# Side-chain replacements in a minibinder against maleylacetoacetate isomerase

The target was maleylacetoacetate isomerase, an enzyme of tyrosine breakdown. Its site consisted of a helical surface and the loops beside it.

Target sequence: MASGLVLYSYWRSSAAFRVRIALNLKGLRYETRAVHLVRDGGEQHGAAYVAVNPQELVPTLVDGHVVLPQSMAIIEYLDEKHPQPPLLPADAAGRARVRALSQLIACDIHPIGNLRVLQQIGSQFGADDAQKAEWMRHWVVAGFQALETMLAHSKDTGHFCHGNTPTMADACLVPQVYNARRWKVPLGDYPTILRIDAVCAGLDAFHEATPERQPDAPHSSEPSAFSLSPSGRGLG

Starting binder sequence: MPEEYTMEELKFFVSGVLMHKARKNPDFKALLKKYPDVEKLSDEEFKKAFKEFYNLAKKHKTMSEKSMKILKKHLEAM

Predicted complex (target, then binder):
């Protein structure tokens, strides 16, 4: 059978959002299998999902016999298997730059504020919702200060993070900006980031990947006053 | 998308989106050929290009309703 990519995803997960953007930029159809990170104490912890991904995280991509966690690995796998349109430039320095921008987000911003970390600082250190929000805002600001400088001071920055076509870096950036807005991070100091994010929002590949457009999204937005308890929502 | 763009920010937005969409869509490709450097247009010429861009985006339903409302607001203000 010539089918049928499957993406294990939670609508508001930033890492799943990255992979949805990449799939859409490649023009690849896929089946969404929702993993609700809140319901029943987090479905990612259930035996059925642990068998798919022992990290108990989303996303996981299934492509025939290939079962692949980790959004960066998934995107590069898709780029190698379906090389057109590319998500990395052809030259070594450009590829390294796109990876560095992507990994700043995927390694140094997102993991520090992920749901399981917020749950741990709550349970281990007694952090309340306000303290968890401040934790999240702190690390987003630290990362965005560096990211803004890297983008603003490089001749390789174009309408997108690298040149004038979207790459893996843009697939990482847009979900992080969405997350920053959700946590009410002031973004006025990051005009280059915002400018690129705006261009991306004009593309159907990014629009269709948004959390609100996903099959497991609620029919209306969740209230902003929700608790961040240890059993809480998937924070992207 | 911000609620309000300066004219220069709007030129940048249209330039980036148009270049990308022109890769696969003949209508956007034709528009890019007509206006190959949107960011260098005078404000008056850009108003014409922006109207054409908006109409194609609406025709092809390539953006969210929220984004289209923001663009429409700017078009009406021109």
């Amino acid at each position: 059978m010539a089918s049928g990519l499957v993406l294990y995803s939670y609508w508001r997960s930033s890492a799943a959002f990255r992979v949805r953007i990449a799939l859409n930029l490649k023009g690849l159809r896929y089946e969404t299998r929702a993993v609700h990170l809140v319901r029943d104490g987090g479905e990612q912890h259930g035996a059925a999902y642990v068998a798919v991904n022992p990290q108990e995280l989303v996303p996981t991509l299934v492509d025939g016999h290939v079962v692949l966690p980790q959004s960066m690995a998934i995107i590069e796998y898709l780029d190698e298997k379906h090389p057109q349109p590319p998500l990395l430039p052809a030259d070594a320095a450009g590829r390294a730059r796109v990876r560095a921008l992507s990994q700043l987000i995927a390694c140094d911003i997102h993991p520090i504020g992920n749901l399981r970390v917020l749950q741990q600082i709550g349970s281990q250190f007694g952090a309340d919702d306000a303290q968890k929000a401040e934790w999240m805002r702190h690390w987003v600001v630290a990362g965005f200060q560096a990211l803004e400088t890297m983008l603003a001071h490089s001749k390789d920055t174009g309408h997108f993070c690298h040149g004038n076509t979207p790459t893996m870096a843009d697939a990482c950036l847009v979900p992080q900006v969405y997350n920053a807005r959700r946590w009410k991070v002031p973004l006025g100091d990051y005009p280059t980031i915002l400018r690129i994010d705006a261009v991306c929002a004009g593309l159907d590949a990014f629009h269709e990947a948004t959390p609100e457009r996903q099959p497991d999204a609620p029919h209306s937005s969740e209230p902003s006053a929700f608790s961040l308890s240890p059993s809480g929502r998937g924070l992207g | 998308m911000p609620e309000e763009y300066t004219m220069e920010e709007l030129k940048f937005f249209v330039s980036g989106v148009l270049m990308h969409k022109a890769r696969k869509n003949p209508d956007f490709k034709a528009l890019l050929k007509k206006y190959p450097d949107v960011e260098k247009l005078s404000d008056e010429e850009f108003k014409k290009a922006f109207k054409e861009f908006y109409n194609l985006a609406k025709k092809h339903k390539t953006m969210s309703e929220k984004s289209m409302k923001i663009l429409k607001k700017h078009l009406e203000a021109m």

All structures and binding effects described here were predicted by computation, and none was measured. The binder had 78 residues, so any higher residue number belongs to the target. At the start, binder helix 1 lay across Ala198, Val199, Gly202 and Leu203, while the binder's Ser15 and Glu39 hydrogen-bonded to His159. Each mutant was made from the best design so far and compared with it.

1. Lys33→Glu left predicted binding about the same and was not kept. Neither side chain made steady contact with the target from this position in helix 2, which probably explains why reversing the charge mattered so little.

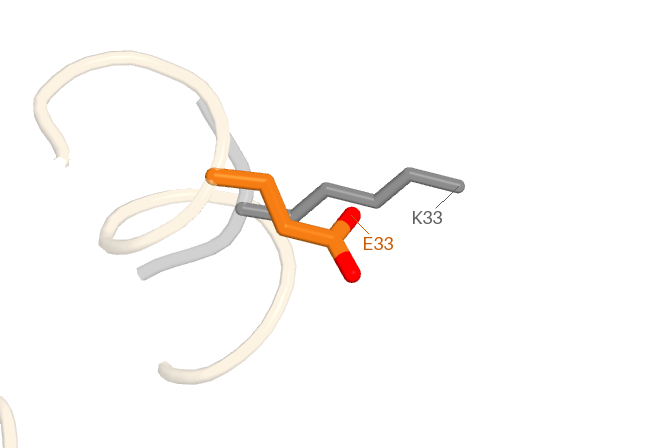
Lys33→Glu, with the old side chain gray and the new one orange; target residues, blue in close-ups, are too distant to appear here. These views use one predicted model apiece and draw its polar contacts as dashes; the description keeps to bonds found in a majority of the models.

2. His20→Tyr was predicted to boost binding and was carried forward. Both rings rested against Pro166 and Leu203 from helix 1. The partners were unchanged, so the larger tyrosine may simply have covered this nonpolar patch better.

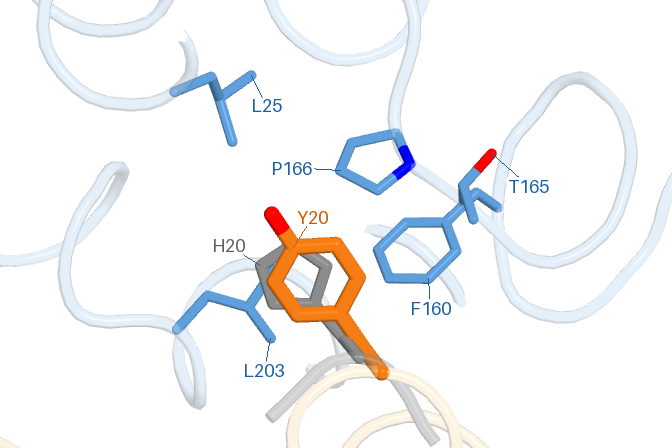
His20→Tyr with target Leu25, Phe160, Thr165, Pro166 and Leu203.

3. Val17→His, Ser64→His and Ser67→Asn together outperformed the best design so far in silico, and all were kept. In helix 1, His17 retained valine's contacts with Val199, Gly202 and Leu203 and added a hydrogen bond to the Val199 backbone. The binder's loop residue His64 hydrogen-bonded to His207 and, through its backbone, to Asp204. In helix 4, Asn67 bonded to the backbone of Ala201, which serine had only grazed. The added bonds plausibly helped, though this mutant did not separate their effects.

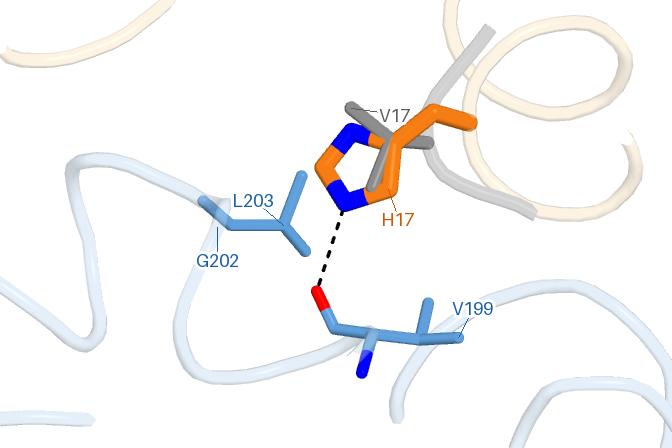
Val17→His with target Val199, Gly202 and Leu203.

4. His17→Val was inferior by the score and was dropped. Valine still touched Val199 and Leu203, but lost Gly202 and could not bond to the Val199 backbone. That suggested the histidine's hydrogen bond was useful in this setting.

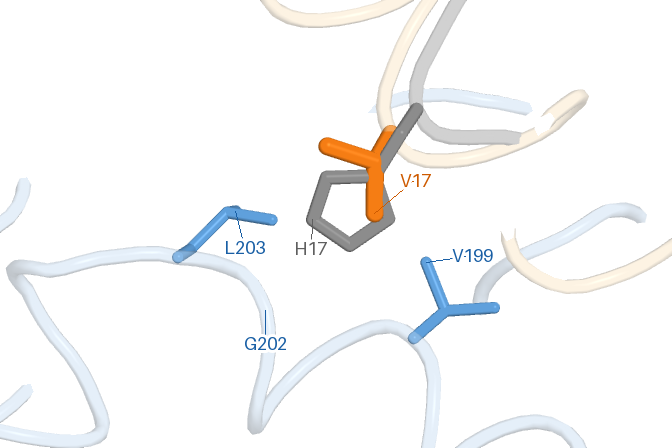
His17→Val beside target Val199, Gly202 and Leu203.

5. Phe12→Trp was predicted to diminish binding greatly and was discarded. Phenylalanine in helix 1 had nestled against His159, Arg195 and Val199. Tryptophan also reached Ala198, but the binder shifted, and its Phe13 lost Ala198 and Val199. The bulkier ring apparently fitted only at its neighbor's expense.

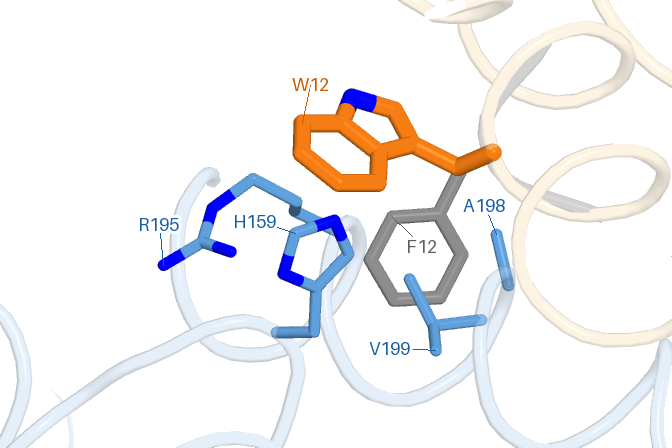
Phe12→Trp with target His159, Arg195, Ala198 and Val199, the old binder overlaid on the new pose.

6. Phe13→Val, Met63→Gln and His64→Ser underperformed by a wide margin in silico and were not kept. The smaller Val13 held Ala198 and Val199 but no longer reached Gly202, and Ser64 lost His207. New hydrogen bonds from the binder's Gln63 and Asn67 to the Gly202 backbone evidently did not compensate. Losing the aromatic ring at position 13 was a plausible cause, though it was not isolated.

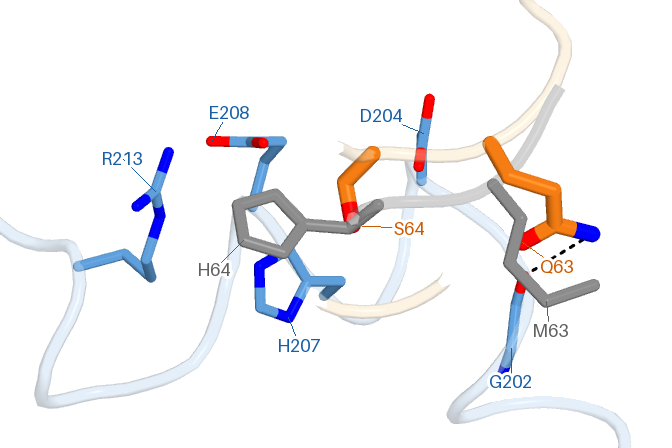
His64→Ser and Met63→Gln with target Gly202, Asp204, His207, Glu208 and Arg213.

7. Tyr5→Lys, Tyr20→Phe and His64→Tyr were inferior by the score and were set aside. In the binder's opening loop, Lys5 gave up most of tyrosine's contact with Ala198. Phe20 kept Thr165, Pro166 and Leu203, while Tyr64 traded a hydrogen bond to His207 for one to Arg213. Thinner cover over Ala198 may have contributed, but any of the three could have been responsible.

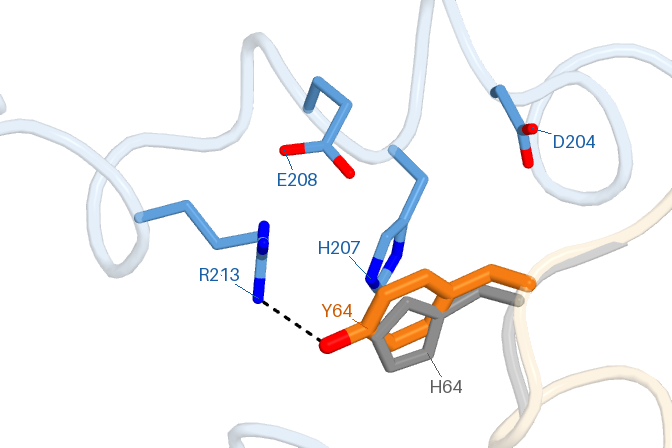
His64→Tyr with target Asp204, His207, Glu208 and Arg213.

8. Lys21→Tyr performed about equally in silico and was not adopted. From helix 1, tyrosine leaned on Leu203, which lysine had only brushed, but the binder's Tyr20 lost Thr165. The gain and loss may have canceled out.

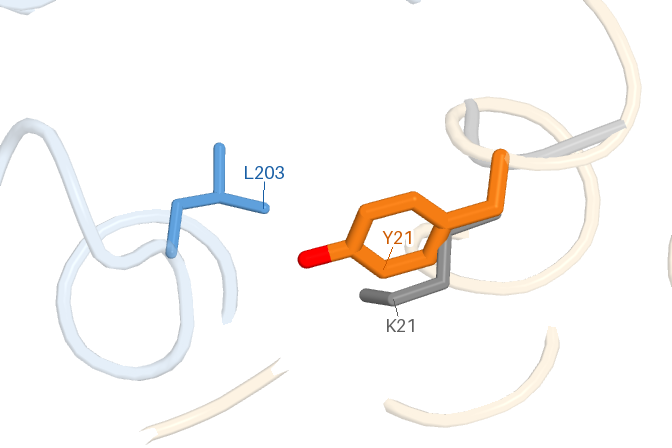
Lys21→Tyr beside target Leu203.

9. His17→Val, Glu52→Gln and His64→Ser were roughly level by the score, so the best design so far stood. Both histidines' hydrogen bonds disappeared, and position 52 in helix 3 had no lasting target contact before or after. However, the binder's Lys21 formed a salt bridge with Asp204, and its Thr62 paired with Asp204 backbone to backbone. These links may have offset the cost seen with His17→Val alone.

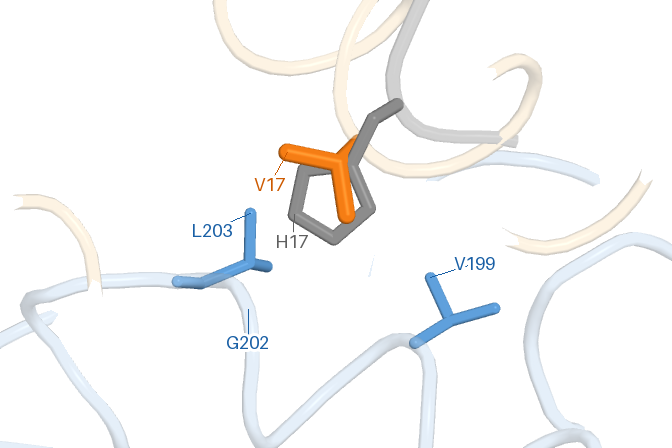
His17→Val with target Val199, Gly202 and Leu203.

10. Met7→Ile made no appreciable difference to predicted binding and was not retained. Although this position lay in helix 1, neither hydrophobic side chain engaged the target consistently.

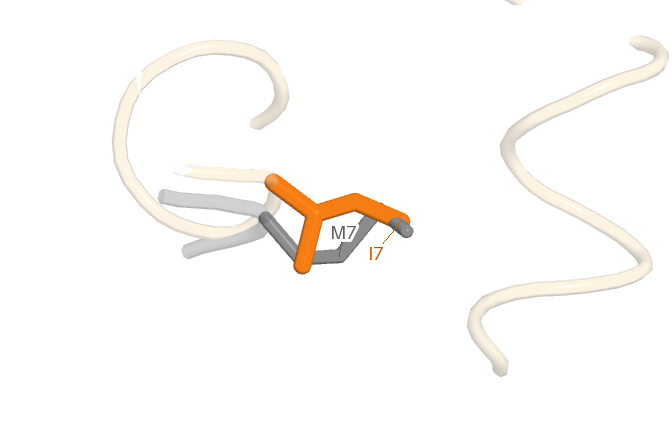
Met7→Ile, with no target residue near enough to draw.

11. Phe13→Trp was predicted to diminish binding and was rejected. Tryptophan kept Ala198 and Val199 and hydrogen-bonded to the Ala198 backbone, but lost Gly202, while the binder's Asn67 lost its bond to Ala201. Phenylalanine's fit against this helix seemed to be worth more than an extra polar contact.

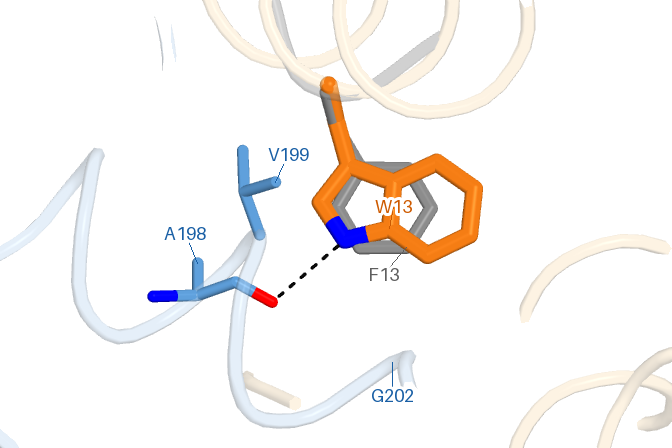
Phe13→Trp with target Ala198, Val199 and Gly202.

12. Arg23→Leu, Met63→Phe and Asn67→Ser underperformed in silico and were dropped. In helix 1, the shorter Leu23 scarcely reached Thr165, where arginine had rested. Phe63 settled against Gly202, but Ser67 lost the bond to the Ala201 backbone, and the binder's His64 lost its bond to Asp204. Together these losses probably outweighed the new packing.

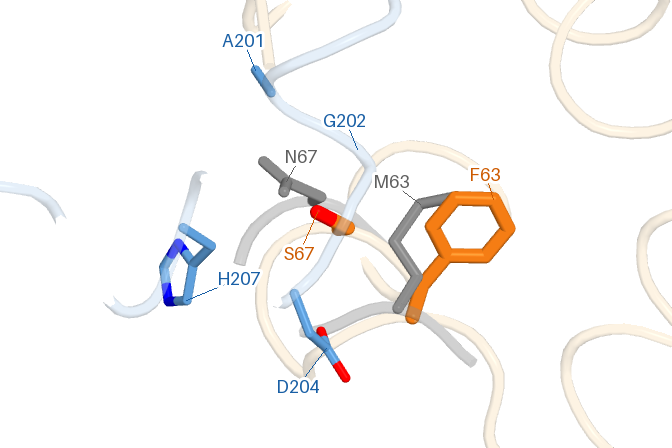
Met63→Phe and Asn67→Ser with target Ala201, Gly202, Asp204 and His207.

13. His17→Leu, Met19→Glu and Glu39→Ser were far inferior by the score and were discarded. Leu17 preserved the packing but not the bond to the Val199 backbone. Glu19 stayed against Asn164, placing a charge where methionine had been nonpolar. In a binder loop, the short Ser39 lost glutamate's hydrogen bond to His159. Each change could have been costly, and their shares remained unresolved.

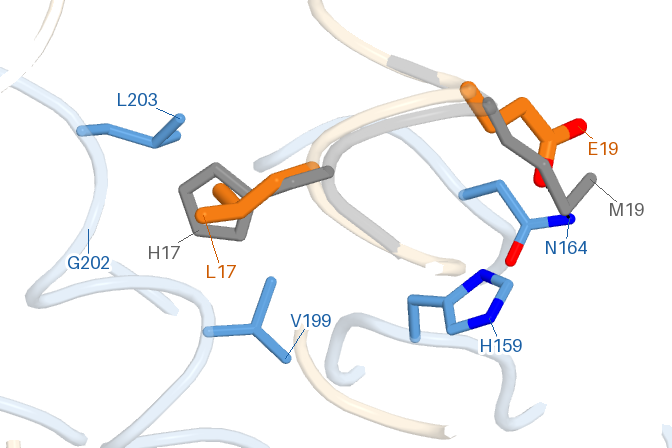
His17→Leu and Met19→Glu with target His159, Asn164, Val199, Gly202 and Leu203.

14. Tyr5→Ile, Phe12→Asn and His64→Glu were predicted to diminish binding sharply and were not kept. The binder could not be placed reliably, so its new contacts were unknown. Small, polar asparagine was probably a poor substitute for the ring against His159, Arg195 and Val199, and Glu64 may have been repelled by Asp204.

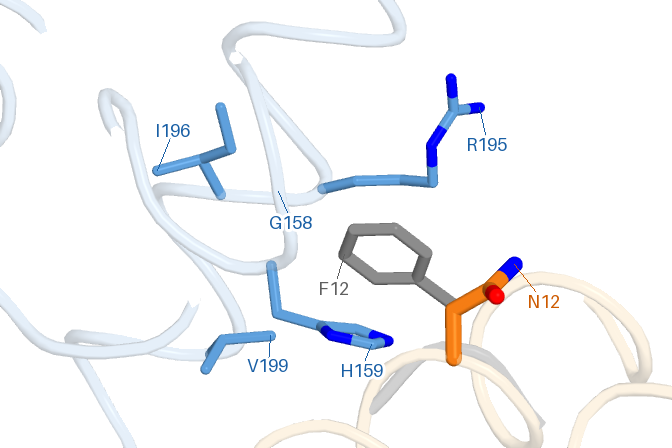
Phe12→Asn overlaid on the earlier design's pose, with target Gly158, His159, Arg195, Ile196 and Val199.

15. Tyr5→Asp, Ser15→Lys and Glu39→Val underperformed severely in silico and were rejected. Again, no trustworthy arrangement of the complex emerged. Ser15 in helix 1 and Glu39 had both hydrogen-bonded to His159. Valine's side chain cannot do so, and lysine is much longer than serine, so disruption around His159 was a reasonable but unproven explanation.

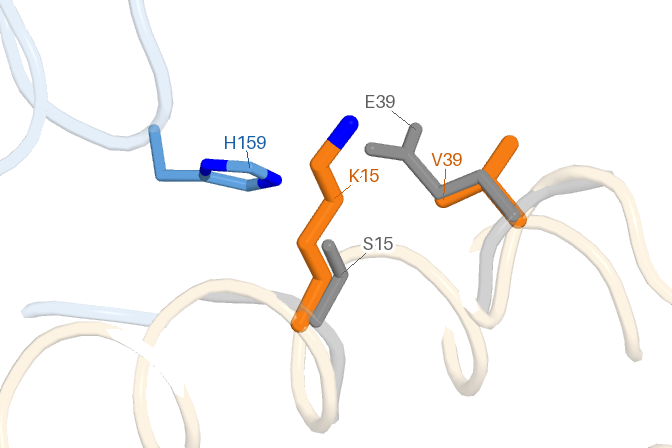
Ser15→Lys and Glu39→Val overlaid on the earlier design's pose, with target His159.

16. Phe12→Met was far inferior by the score and was dropped. This replacement alone left the binder's placement uncertain. Methionine is hydrophobic but flexible, which suggested that the space between His159, Arg195 and Val199 called for a flat ring of phenylalanine's size.

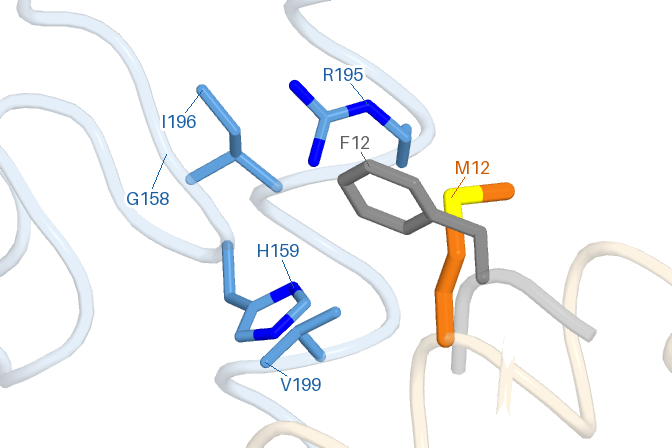
Phe12→Met with target Gly158, His159, Arg195, Ile196 and Val199.

17. His17→Val, Lys21→Tyr and His64→Ser were superior by the score and were kept. The hydrogen bonds from both histidines and the binder's Asn67 were lost. In exchange, Tyr21 lay against Leu203 and bonded to both the backbone and side chain of Asp204. The binder's Thr62 bonded to the backbones of Gly202 and Asp204, and its Tyr20 reached the target's Leu25. Lys21→Tyr had been neutral alone, as had the other two alongside Glu52→Gln, so the benefit appeared to depend on the combination. The smaller residues perhaps let the tyrosine approach Asp204.

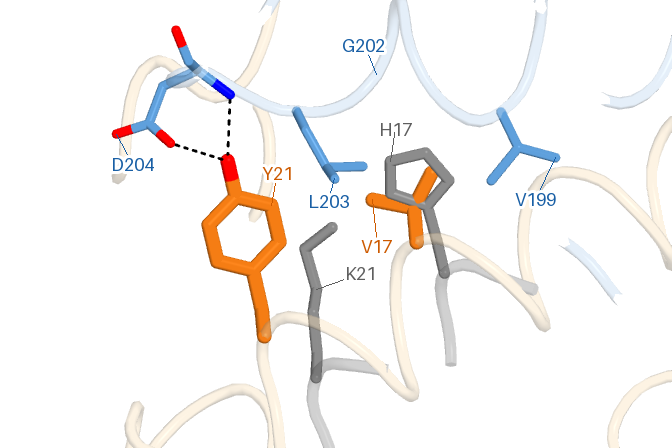
His17→Val and Lys21→Tyr with target Val199, Gly202, Leu203 and Asp204.

Mutant 17 was the best design overall. It far outperformed the starting binder in silico, with a confidently predicted interface, and differed from it only by His20→Tyr, Lys21→Tyr and Ser67→Asn.

Final binder sequence: MPEEYTMEELKFFVSGVLMYYARKNPDFKALLKKYPDVEKLSDEEFKKAFKEFYNLAKKHKTMSEKNMKILKKHLEAM

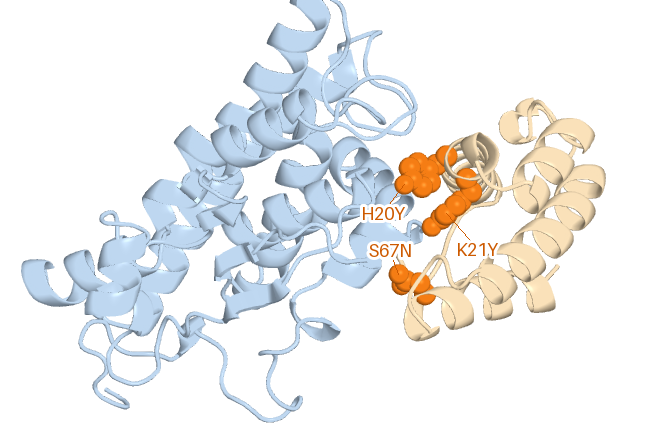
The final complex, with the target pale blue, the binder pale orange and side chains that differ from the start as orange spheres.

The predictions favored an interface carried by binder helix 1, with phenylalanine at positions 12 and 13 around Val199 and tyrosine at 20 over Pro166 and Leu203. They also favored Tyr21 bonding to Asp204 when accompanied by the compact Val17 and Ser64, with the binder's Thr62 holding the target backbone. The binder's Ser15 and Glu39 appeared worth keeping as polar partners for His159, although they were changed only alongside other residues. Binder positions 7 and 33 were indifferent to the replacements tried. The changes to avoid were a bulkier or non-aromatic side chain at 12, tryptophan at 13, and probably a small residue at 13 or the loss of hydrogen bonds to His159.